# Editing an antibody Fv against a bacterial DUF5615 domain-containing protein

Target sequence: MKVEQRQMIERVIAREAIKGLLADDFKISVFDGEQTTLADSIDAAAIEAAMFTTDEDQLHVTHKHVNEKGWVLFIYGNDGHDVIADHTTNMEQSLKGASELADKIADEDPATLAQVLANLAQDLAREDHLPAD

Starting Fv, with each chain numbered sequentially: VH: DVQLQESGPSLVKPSQTLSLTCSVTGDTTGNGQWSWIRKFPGNRLEYMGYVDVNDETVYNPSLKSRISITRDTSKNQYYLDLNSVTTEDTATYYCANNLPYYWGQGTLVTVSA VL: DIVLTQSPATLSVTPGNSVSLSCRASQSIRYKLHWYQQKSHESPRLLIKYSNKLVSGIPSRFSGSGSGTDFTLSINSVETEDFGMYFCQQSYSSPSTFGGGTKLEIK

Here is the predicted structure of the unmutated complex.
């Protein structure tokens, strides 16, 4: 797998994670392993734009309405589908879409994977931003 | 950066409860889990458990009936209670965050009659 | 519980030479393997997280590799400050567990 293909997989899974977190009414801060680069955002495009500048990101989330927090760790540069390395247990439901996509990509045979990667490249080229709440 | 510091008794009698406090200072932005880890004589490390940002706990099953980890966010402290100790609980106890990334300096607790 | 087996138990090395330390898991832990150094009278220090990610402030002579069950910590050109204990830790399955350690000592 080429680096660009792995990075596309990582980005698409991250988009699904952001989508799920925002859909569950979380605000998202981005910590790149050294500093917070975006705080308390609900703007999916801004969140994604703040990611991928180091070899890791942490999404720190707070719920808009209740006292609930969460944490999601992204580690880049391995197999792509494994990009979500860890999270607090309360994030499982919000990350369900990202986890299902990651599992689907991990289970693809080589021939089907070539088509999946082509579709991901096309989807990334067409997307302007993730849906906002 | 985060700094962690253990405090509590260095000597505890068998059958008593071992109670330790971890005081946390510095930037806690990246902290999602507050854990206790102990090192036995002979260099064996045991991950005891953690409490998370929502006060949910995960304990090592070997300690489940004896261990309690709690926190007080207003004091930036979290606590270990280990009930019904024996001499086999003699160890250096560390508090730590996440993985852990940062460790306290450790406190030796001896369980002896 | 996932058992981590570190080998060798003791590794004697002359400063300037390179070494590799092994950690093997009793079942797959993907990339959730971390390496710590503990010198005498000090707390453990995280060196490598998630198999191959060097922690900020750790010298670049340290590196990690592996996935699944077989993991390696490499030290290129060992320096005198590198002697001490090395532990691996898995965070894949609860309870998190540590290996028994490898003592790196001067030859």
């Amino acid at each position: 797998m080429k680096v660009e293909q792995r990075q596309m997989i990582e980005r698409v899974i991250a988009r699904e994670a952001i989508k799920g977190l925002l859909a569950d009414d979380f605000k998202i801060s981005v910590f790149d392993g050294e500093q917070t680069t975006l705080a308390d955002s609900i703007d999916a495009a801004a969140i994604e734009a703040a990611m991928f500048t180091t070899d890791e990101d942490q999404l720190h989330v707070t719920h808009k309405h209740v006292n609930e927090k969460g944490w999601v760790l992204f580690i880049y540069g391995n197999d792509g589908h494994d990009v979500i390395a860890d999270h607090t247990t309360n994030m499982e439901q919000s990350l369900k879409g990202a986890s299902e996509l990651a599992d689907k990509i991990a289970d693809e045979d080589p021939a089907t994977l070539a088509q999946v990667l082509a579709n991901l490249a096309q989807d990334l080229a067409r997307e302007d931003h993730l849906p906002a709440d | 950066d985060v700094q962690l510091q253990e405090s509590g008794p260095s000597l505890v009698k068998p059958s008593q409860t071992l109670s330790l406090t971890c005081s946390v200072t510095g930037d806690t932005t990246g902290n999602g889990q507050w854990s206790w880890i102990r090192k036995f004589p002979g260099n064996r490390l045991e991950y005891m458990g953690y409490v998370d940002v929502n006060d949910e706990t995960v304990y090592n099953p070997s300690l489940k009936s004896r261990i309690s980890i709690t926190r007080d966010t207003s004091k930036n402290q979290y606590y270990l209670d280990l009930n019904s100790v024996t001499t086999e609980d003699t160890a250096t106890y560390y508090c730590a965050n996440n993985l852990p990334y940062y460790w306290g300096q450790g406190t030796l607790v001896t369980v002896s009659a | 519980d996932i058992v981590l087996t570190q080998s060798p138990a003791t590794l004697s090395v002359t400063p300037g030479n390179s070494v590799s330390l092994s950690c093997r898991a009793s079942q797959s832990i993907r990339y959730k393997l971390h390496w710590y150094q503990q010198k005498s009278h000090e707390s453990p220090r995280l060196l490598i997280k998630y198999s191959n990610k060097l922690v900020s402030g750790i010298p670049s002579r340290f590196s990690g590799s592996g996935s699944g069950t077989d993991f390696t910590l490499s030290i290129n050109s060992v320096e005198t400050e590198d002697f001490g204990m090395y532990f691996c830790q898995q965070s894949y399955s609860s309870p998190s567990t540590f290996g028994g350690g490898t003592k790196l000592e001067i030859k």

All structures and binding outcomes here are predicted by computer, and none has been measured experimentally.

## Round 1: light-chain K32R

Computed scoring of K32R places it about level with the parent sequence. Light-chain Lys32, in CDR-L1, hydrogen-bonds to the backbone of target Ala85. Arginine keeps that bond and adds packing and a salt bridge with target Asp86. The extra contacts bring no clear benefit, so lysine stays.

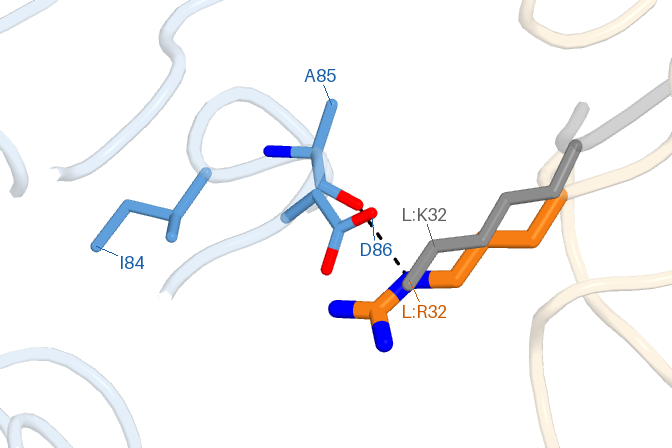
Light-chain K32R beside target Ile84, Ala85 and Asp86, with the old side chain gray, the new one orange and the target blue. These views use one predicted model apiece and draw its polar contacts as dashes; only those that persist from model to model count as bonds in the text.

## Round 2: heavy-chain N54R

Following N54R, the modelled complex shows impaired binding. Heavy-chain Asn54, in CDR-H2, hydrogen-bonds to the backbone of target Lys69. Arginine trades this for a salt bridge with target Glu68 and packing on target Asn90, while light-chain Asn52 loses its bond to target Asn78. The longer side chain may fit poorly despite the charge pairing. Asparagine stays.

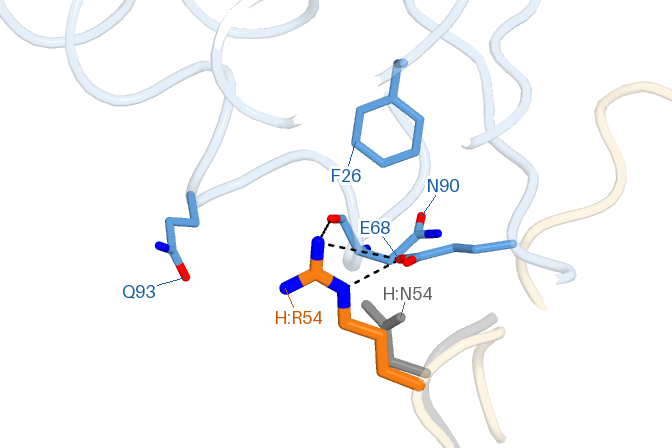
Heavy-chain N54R near target Phe26, Glu68, Asn90 and Gln93, with the old binder laid onto the new pose.

## Round 3: light-chain K32Y/N52T

Under K32Y/N52T, predicted affinity drops sharply. In the parent sequence, light-chain Lys32 bonds to the backbone of target Ala85, and Asn52 in CDR-L2 bonds to target Asn78. The variant cannot be placed reliably on the target, so its contacts are unknown. Disturbing two polar anchors could explain the drop, but neither edit can be blamed individually. Both are discarded.

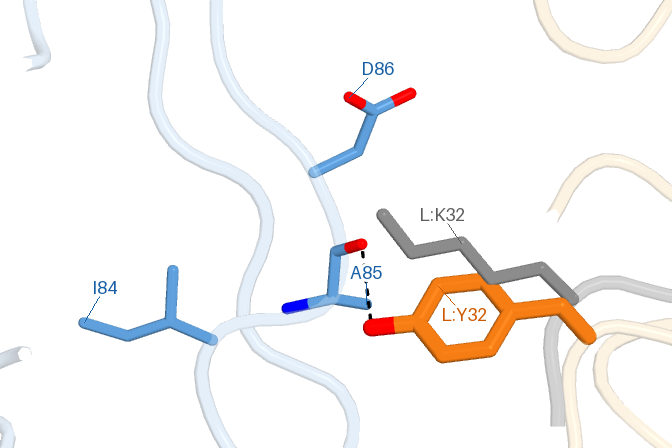
Light-chain K32Y with target Ile84, Ala85 and Asp86.

## Round 4: light-chain Y31L/Y50E

The Y31L/Y50E variant is predicted to be far less able to bind. Light-chain Tyr31 lies against target Asn78 and Asp82, while Tyr50 in CDR-L2 covers target Leu73, Ile75 and Ala85. Again, no trustworthy pose emerges. The pair removes two aromatic rings and puts a negative charge where a hydrophobic patch was covered, and either could hurt. Both tyrosines stay.

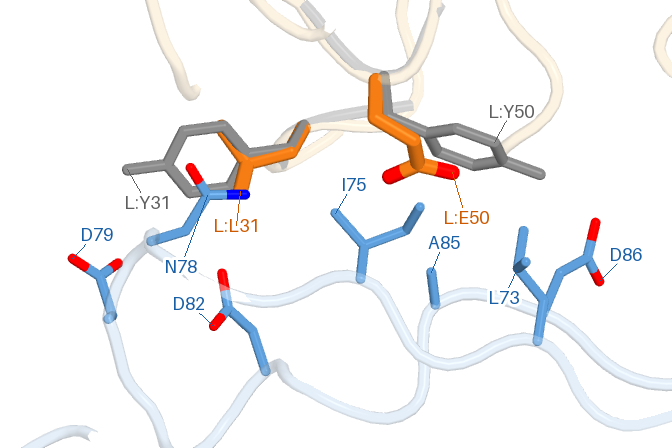
Light-chain Y31L/Y50E laid onto the earlier design's pose, near target Leu73, Ile75, Asn78, Asp79, Asp82, Ala85 and Asp86.

## Round 5: heavy-chain Y50F

Computed scoring puts Y50F roughly even with the parent sequence. Heavy-chain Tyr50, in CDR-H2, only grazes target Thr89, and phenylalanine makes no lasting contact. The hydroxyl appears to contribute little, and the edit is not kept.

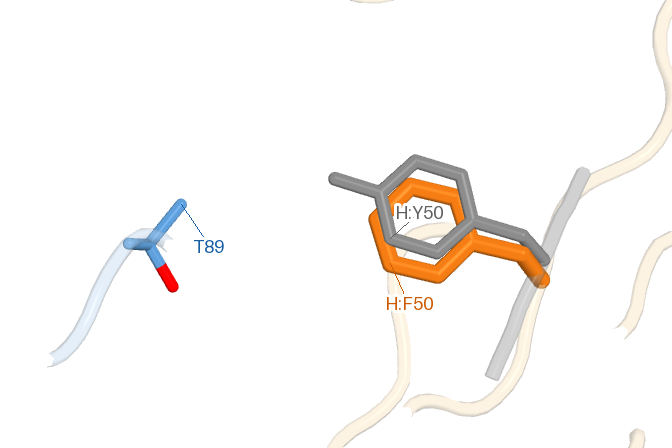
Heavy-chain Y50F with target Thr89.

## Round 6: heavy-chain T29S

Following T29S, predicted binding is essentially unchanged. Heavy-chain Thr29, in CDR-H1, brushes target Thr36, whereas serine, one methyl group smaller, has no consistent partner. So marginal a contact seems dispensable. Threonine stays.

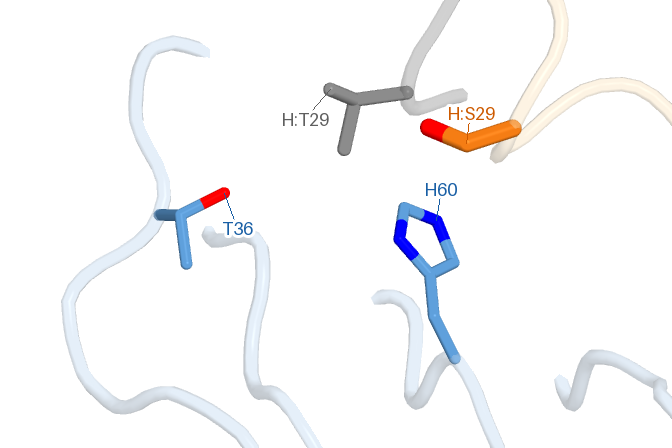
Heavy-chain T29S near target Thr36 and His60.

## Round 7: heavy-chain N54Q

Under N54Q, computed affinity falls steeply. Glutamine preserves the bond from heavy-chain position 54 to the backbone of target Lys69 and adds packing on target Glu68 and Asn90. The contacts alone don't explain the loss. One possibility is that the extra methylene makes the amide awkward to accommodate. The edit is dropped.

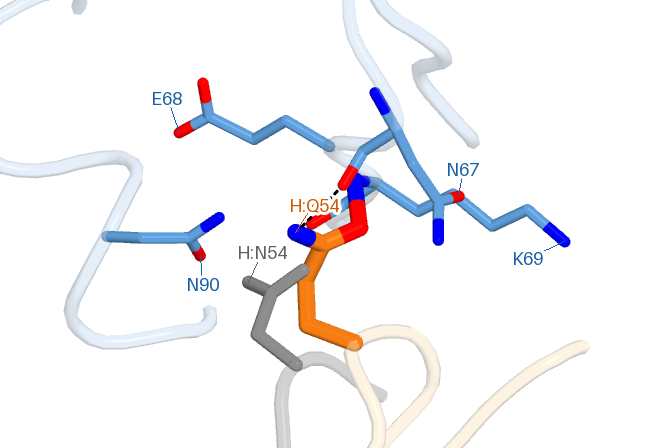
Heavy-chain N54Q among target Asn67, Glu68, Lys69 and Asn90.

## Round 8: heavy-chain G32V/L99E

The G32V/L99E variant is expected to be better able to bind. Neither heavy-chain Gly32 in CDR-H1 nor Leu99 in CDR-H3 has a stable target contact beforehand. Val32 now rests on target Trp71, and heavy-chain Thr29 gains packing on target Phe31, while Glu99 still has no regular partner.

A hydrophobic side chain against tryptophan is a plausible source of the gain, but the edits are not tested separately, and Glu99 could act indirectly. Both enter the parent sequence.

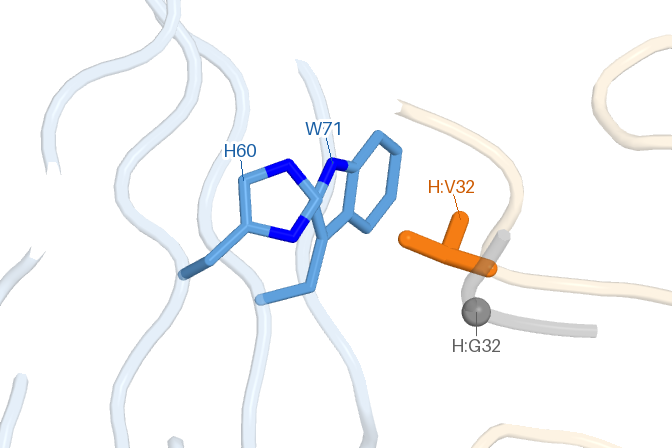
Heavy-chain G32V near target His60 and Trp71.

## Round 9: heavy-chain G30H

Computed scoring of G30H places it above the parent sequence. Heavy-chain Gly30, in CDR-H1, only skims target Phe31, Gln58 and His60. Histidine packs against target Phe31 and His60 and hydrogen-bonds to target Thr36, although heavy-chain Thr29 gives up its Phe31 contact. Imidazole offers both a flat face and polar nitrogens, which probably suits this mixed aromatic and polar surface. His30 is carried forward.

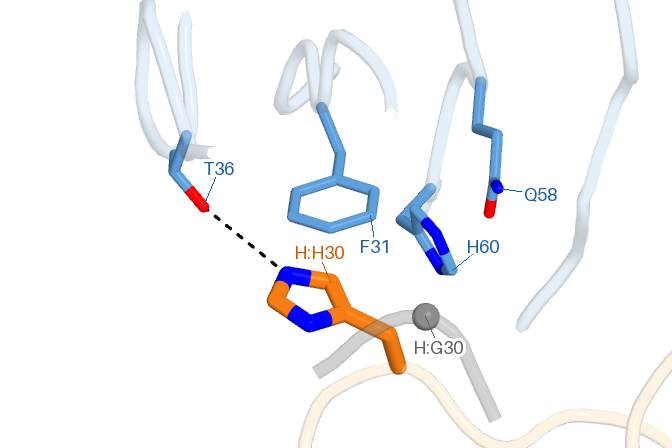
Heavy-chain G30H with target Phe31, Thr36, Gln58 and His60.

## Round 10: heavy-chain N54K

Following N54K, the modelled complex shows severely impaired binding. In the current parent sequence, heavy-chain Asn54 bonds to both target Asn90 and the backbone of target Lys69. Lysine loses both bonds, instead pairing with target Glu68 and leaning on Asn90.

Elsewhere, heavy-chain His30 leaves target His60, and light-chain Tyr31 loses its contacts with target Ile75 and the Asp82 backbone. Light-chain Asn52 and Lys53 pick up target Asn78 and Ile75, respectively. Such scattered changes suggest that the longer side chain shifts the whole Fv. Asparagine stays.

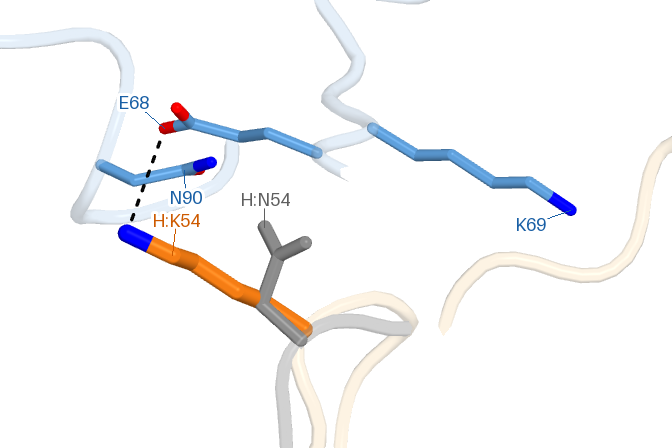
Heavy-chain N54K beside target Glu68, Lys69 and Asn90.

## Round 11: heavy-chain H30I

Under H30I, predicted affinity moves downward. Isoleucine at heavy-chain position 30 still meets target Phe31, but loses the packing on target His60 and the bond to target Thr36. Light-chain Lys53 also moves from target Asp55 to Ile75. Hydrophobic bulk alone apparently cannot replace a polar ring here, so histidine stays.

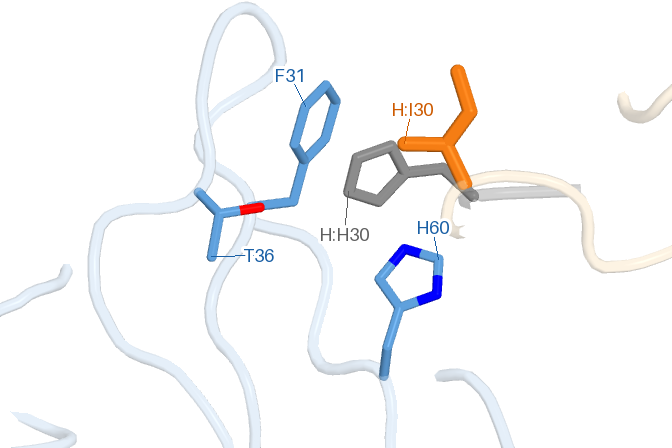
Heavy-chain H30I near target Phe31, Thr36 and His60.

## Round 12: heavy-chain V53F

The V53F variant is predicted to be about as able to bind as the parent sequence. Heavy-chain Val53, in CDR-H2, sits against target Lys69. Phenylalanine extends that contact to target Gly70 and Thr88, but neighboring heavy-chain Asn54 loses its bond to target Asn90. The gain and loss may cancel. Valine stays.

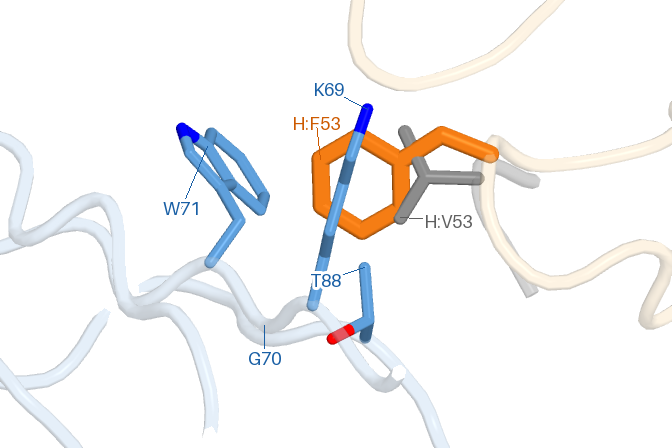
Heavy-chain V53F with target Lys69, Gly70, Trp71 and Thr88.

## Round 13: heavy-chain N54Y

Computed scoring puts N54Y far below the parent sequence. Tyrosine lies against target Glu68 and Asn90 but makes neither of asparagine's hydrogen bonds, and heavy-chain Val53 comes off target Lys69. Arginine, glutamine, lysine and tyrosine differ in chemistry, yet all are larger than asparagine, which points to a size limit. The edit is discarded.

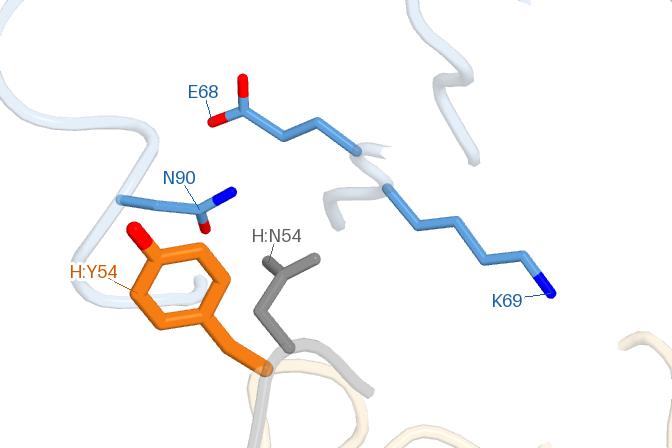
Heavy-chain N54Y beside target Glu68, Lys69 and Asn90.

## Round 14: heavy-chain Q33R

Following Q33R, the complex shows improved predicted binding. Heavy-chain Gln33, in CDR-H1, has no persistent target contact. Arginine forms a salt bridge with target Asp86 and a hydrogen bond to the backbone of target His87. Its reach and guanidinium group likely let an idle position engage this strand without sacrificing other contacts. Arg33 joins the parent sequence.

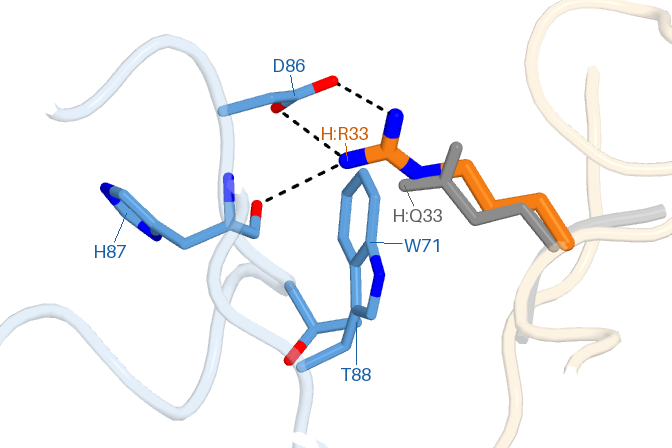
Heavy-chain Q33R with target Trp71, Asp86, His87 and Thr88.

## Round 15: light-chain V55M

Under V55M, computed affinity hardly moves. Neither valine nor methionine at this light-chain CDR-L2 position keeps in touch with the target, so the added length presumably finds nothing to bind. Valine stays.

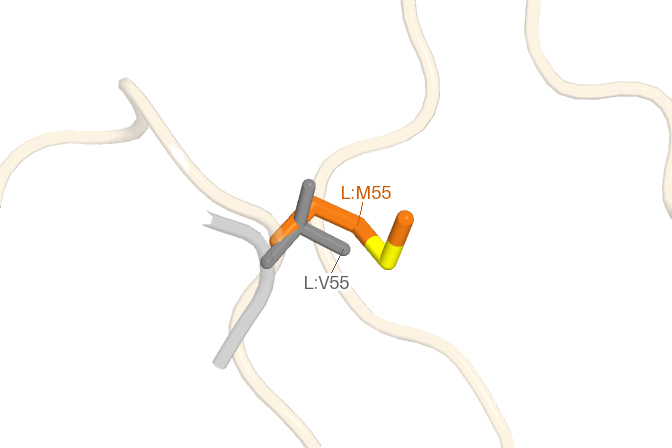
Light-chain V55M, with no target residue close enough to be drawn.

## Round 16: light-chain Y50R

The Y50R variant is expected to be less able to bind. Arginine keeps tyrosine's contacts with target Leu73 and Ile75, loses target Ala85 and forms a salt bridge with target Asp86.

Light-chain Tyr31 leaves target Ile75, Ala85 and the Asp82 backbone to pack on and hydrogen-bond with target Asp79. Light-chain Asn52 regains its bond to target Asn78. A flexible, charged side chain may cover the hydrophobic patch poorly, and heavy-chain Arg33 already pairs with target Asp86. Tyrosine stays.

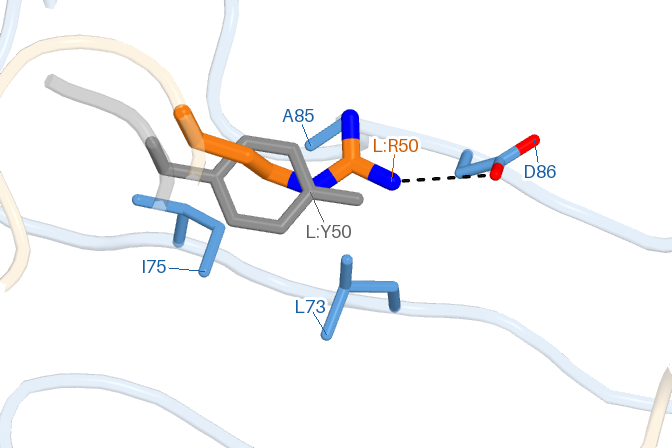
Light-chain Y50R near target Leu73, Ile75, Ala85 and Asp86.

## Round 17: light-chain Y50H

Computed scoring of Y50H places it about level with the parent sequence. Histidine packs on target Leu73 and Ile75 but not Ala85, and light-chain Tyr31 and Asn52 rearrange just as they do with arginine. Those shared changes therefore seem unlikely to explain arginine's penalty, and an aromatic ring over the patch may matter more. The edit is not kept.

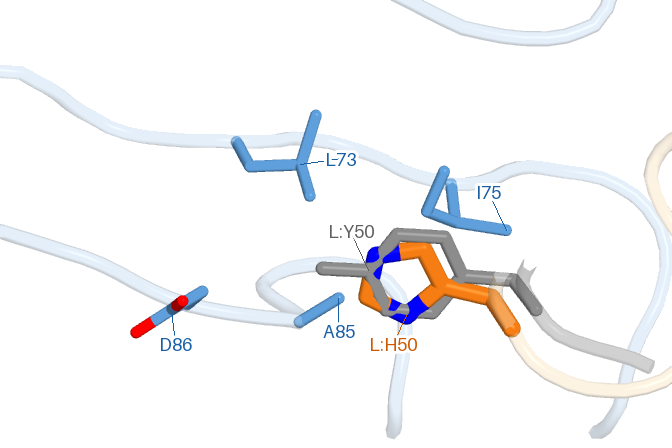
Light-chain Y50H near target Leu73, Ile75, Ala85 and Asp86.

## The best design

The best design carries heavy-chain G30H/G32V/Q33R/L99E and the original light chain. It is predicted to bind far better than the starting Fv, with a confidently modelled interface.

Final sequence: VH: DVQLQESGPSLVKPSQTLSLTCSVTGDTTHNVRWSWIRKFPGNRLEYMGYVDVNDETVYNPSLKSRISITRDTSKNQYYLDLNSVTTEDTATYYCANNEPYYWGQGTLVTVSA VL: DIVLTQSPATLSVTPGNSVSLSCRASQSIRYKLHWYQQKSHESPRLLIKYSNKLVSGIPSRFSGSGSGTDFTLSINSVETEDFGMYFCQQSYSSPSTFGGGTKLEIK

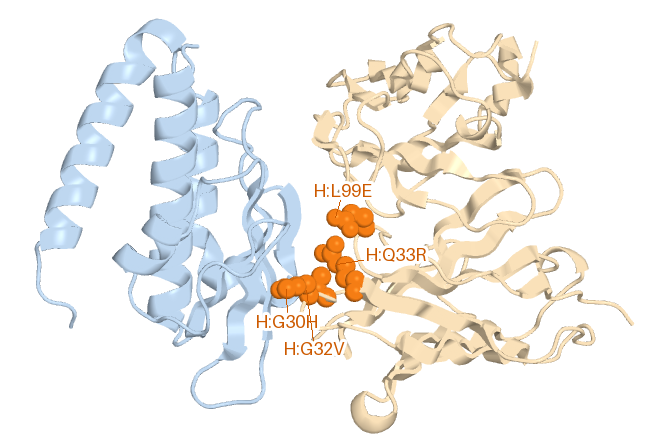
The whole final complex, with the target pale blue, the binder pale orange and side chains that differ from the start as orange spheres.

## What this target wants from a binder

The predictions favor a CDR-H1 that reaches the target with well-matched side chains. Heavy-chain position 30 prefers a polar ring against target Phe31, Thr36 and His60, and position 33 an arginine for target Asp86 and the His87 backbone. Valine at heavy-chain 32 covers target Trp71, though its benefit is known only alongside Glu99. In CDR-H2, position 53 accepts valine or phenylalanine against target Lys69, while position 54 favors the short asparagine amide.

On the light chain, the models favor an aromatic ring at position 50 over target Leu73 and Ile75, and accept lysine or arginine at 32 for the target Ala85 backbone. Light-chain Tyr31 spans target Ile75, Asn78, Asp82 and Ala85, framework Lys49 pairs with target Glu56, and Lys53 meets target Asp55 and the Tyr76 backbone. None of those three is tested alone.

The predictions argue against enlarging heavy-chain Asn54, putting isoleucine at heavy-chain 30 or arginine at light-chain 50, and the light-chain pairs K32Y/N52T and Y31L/Y50E. They also discourage adding salt bridges for their own sake: the one that comes with a gain is made from a previously unused position and costs no existing contact.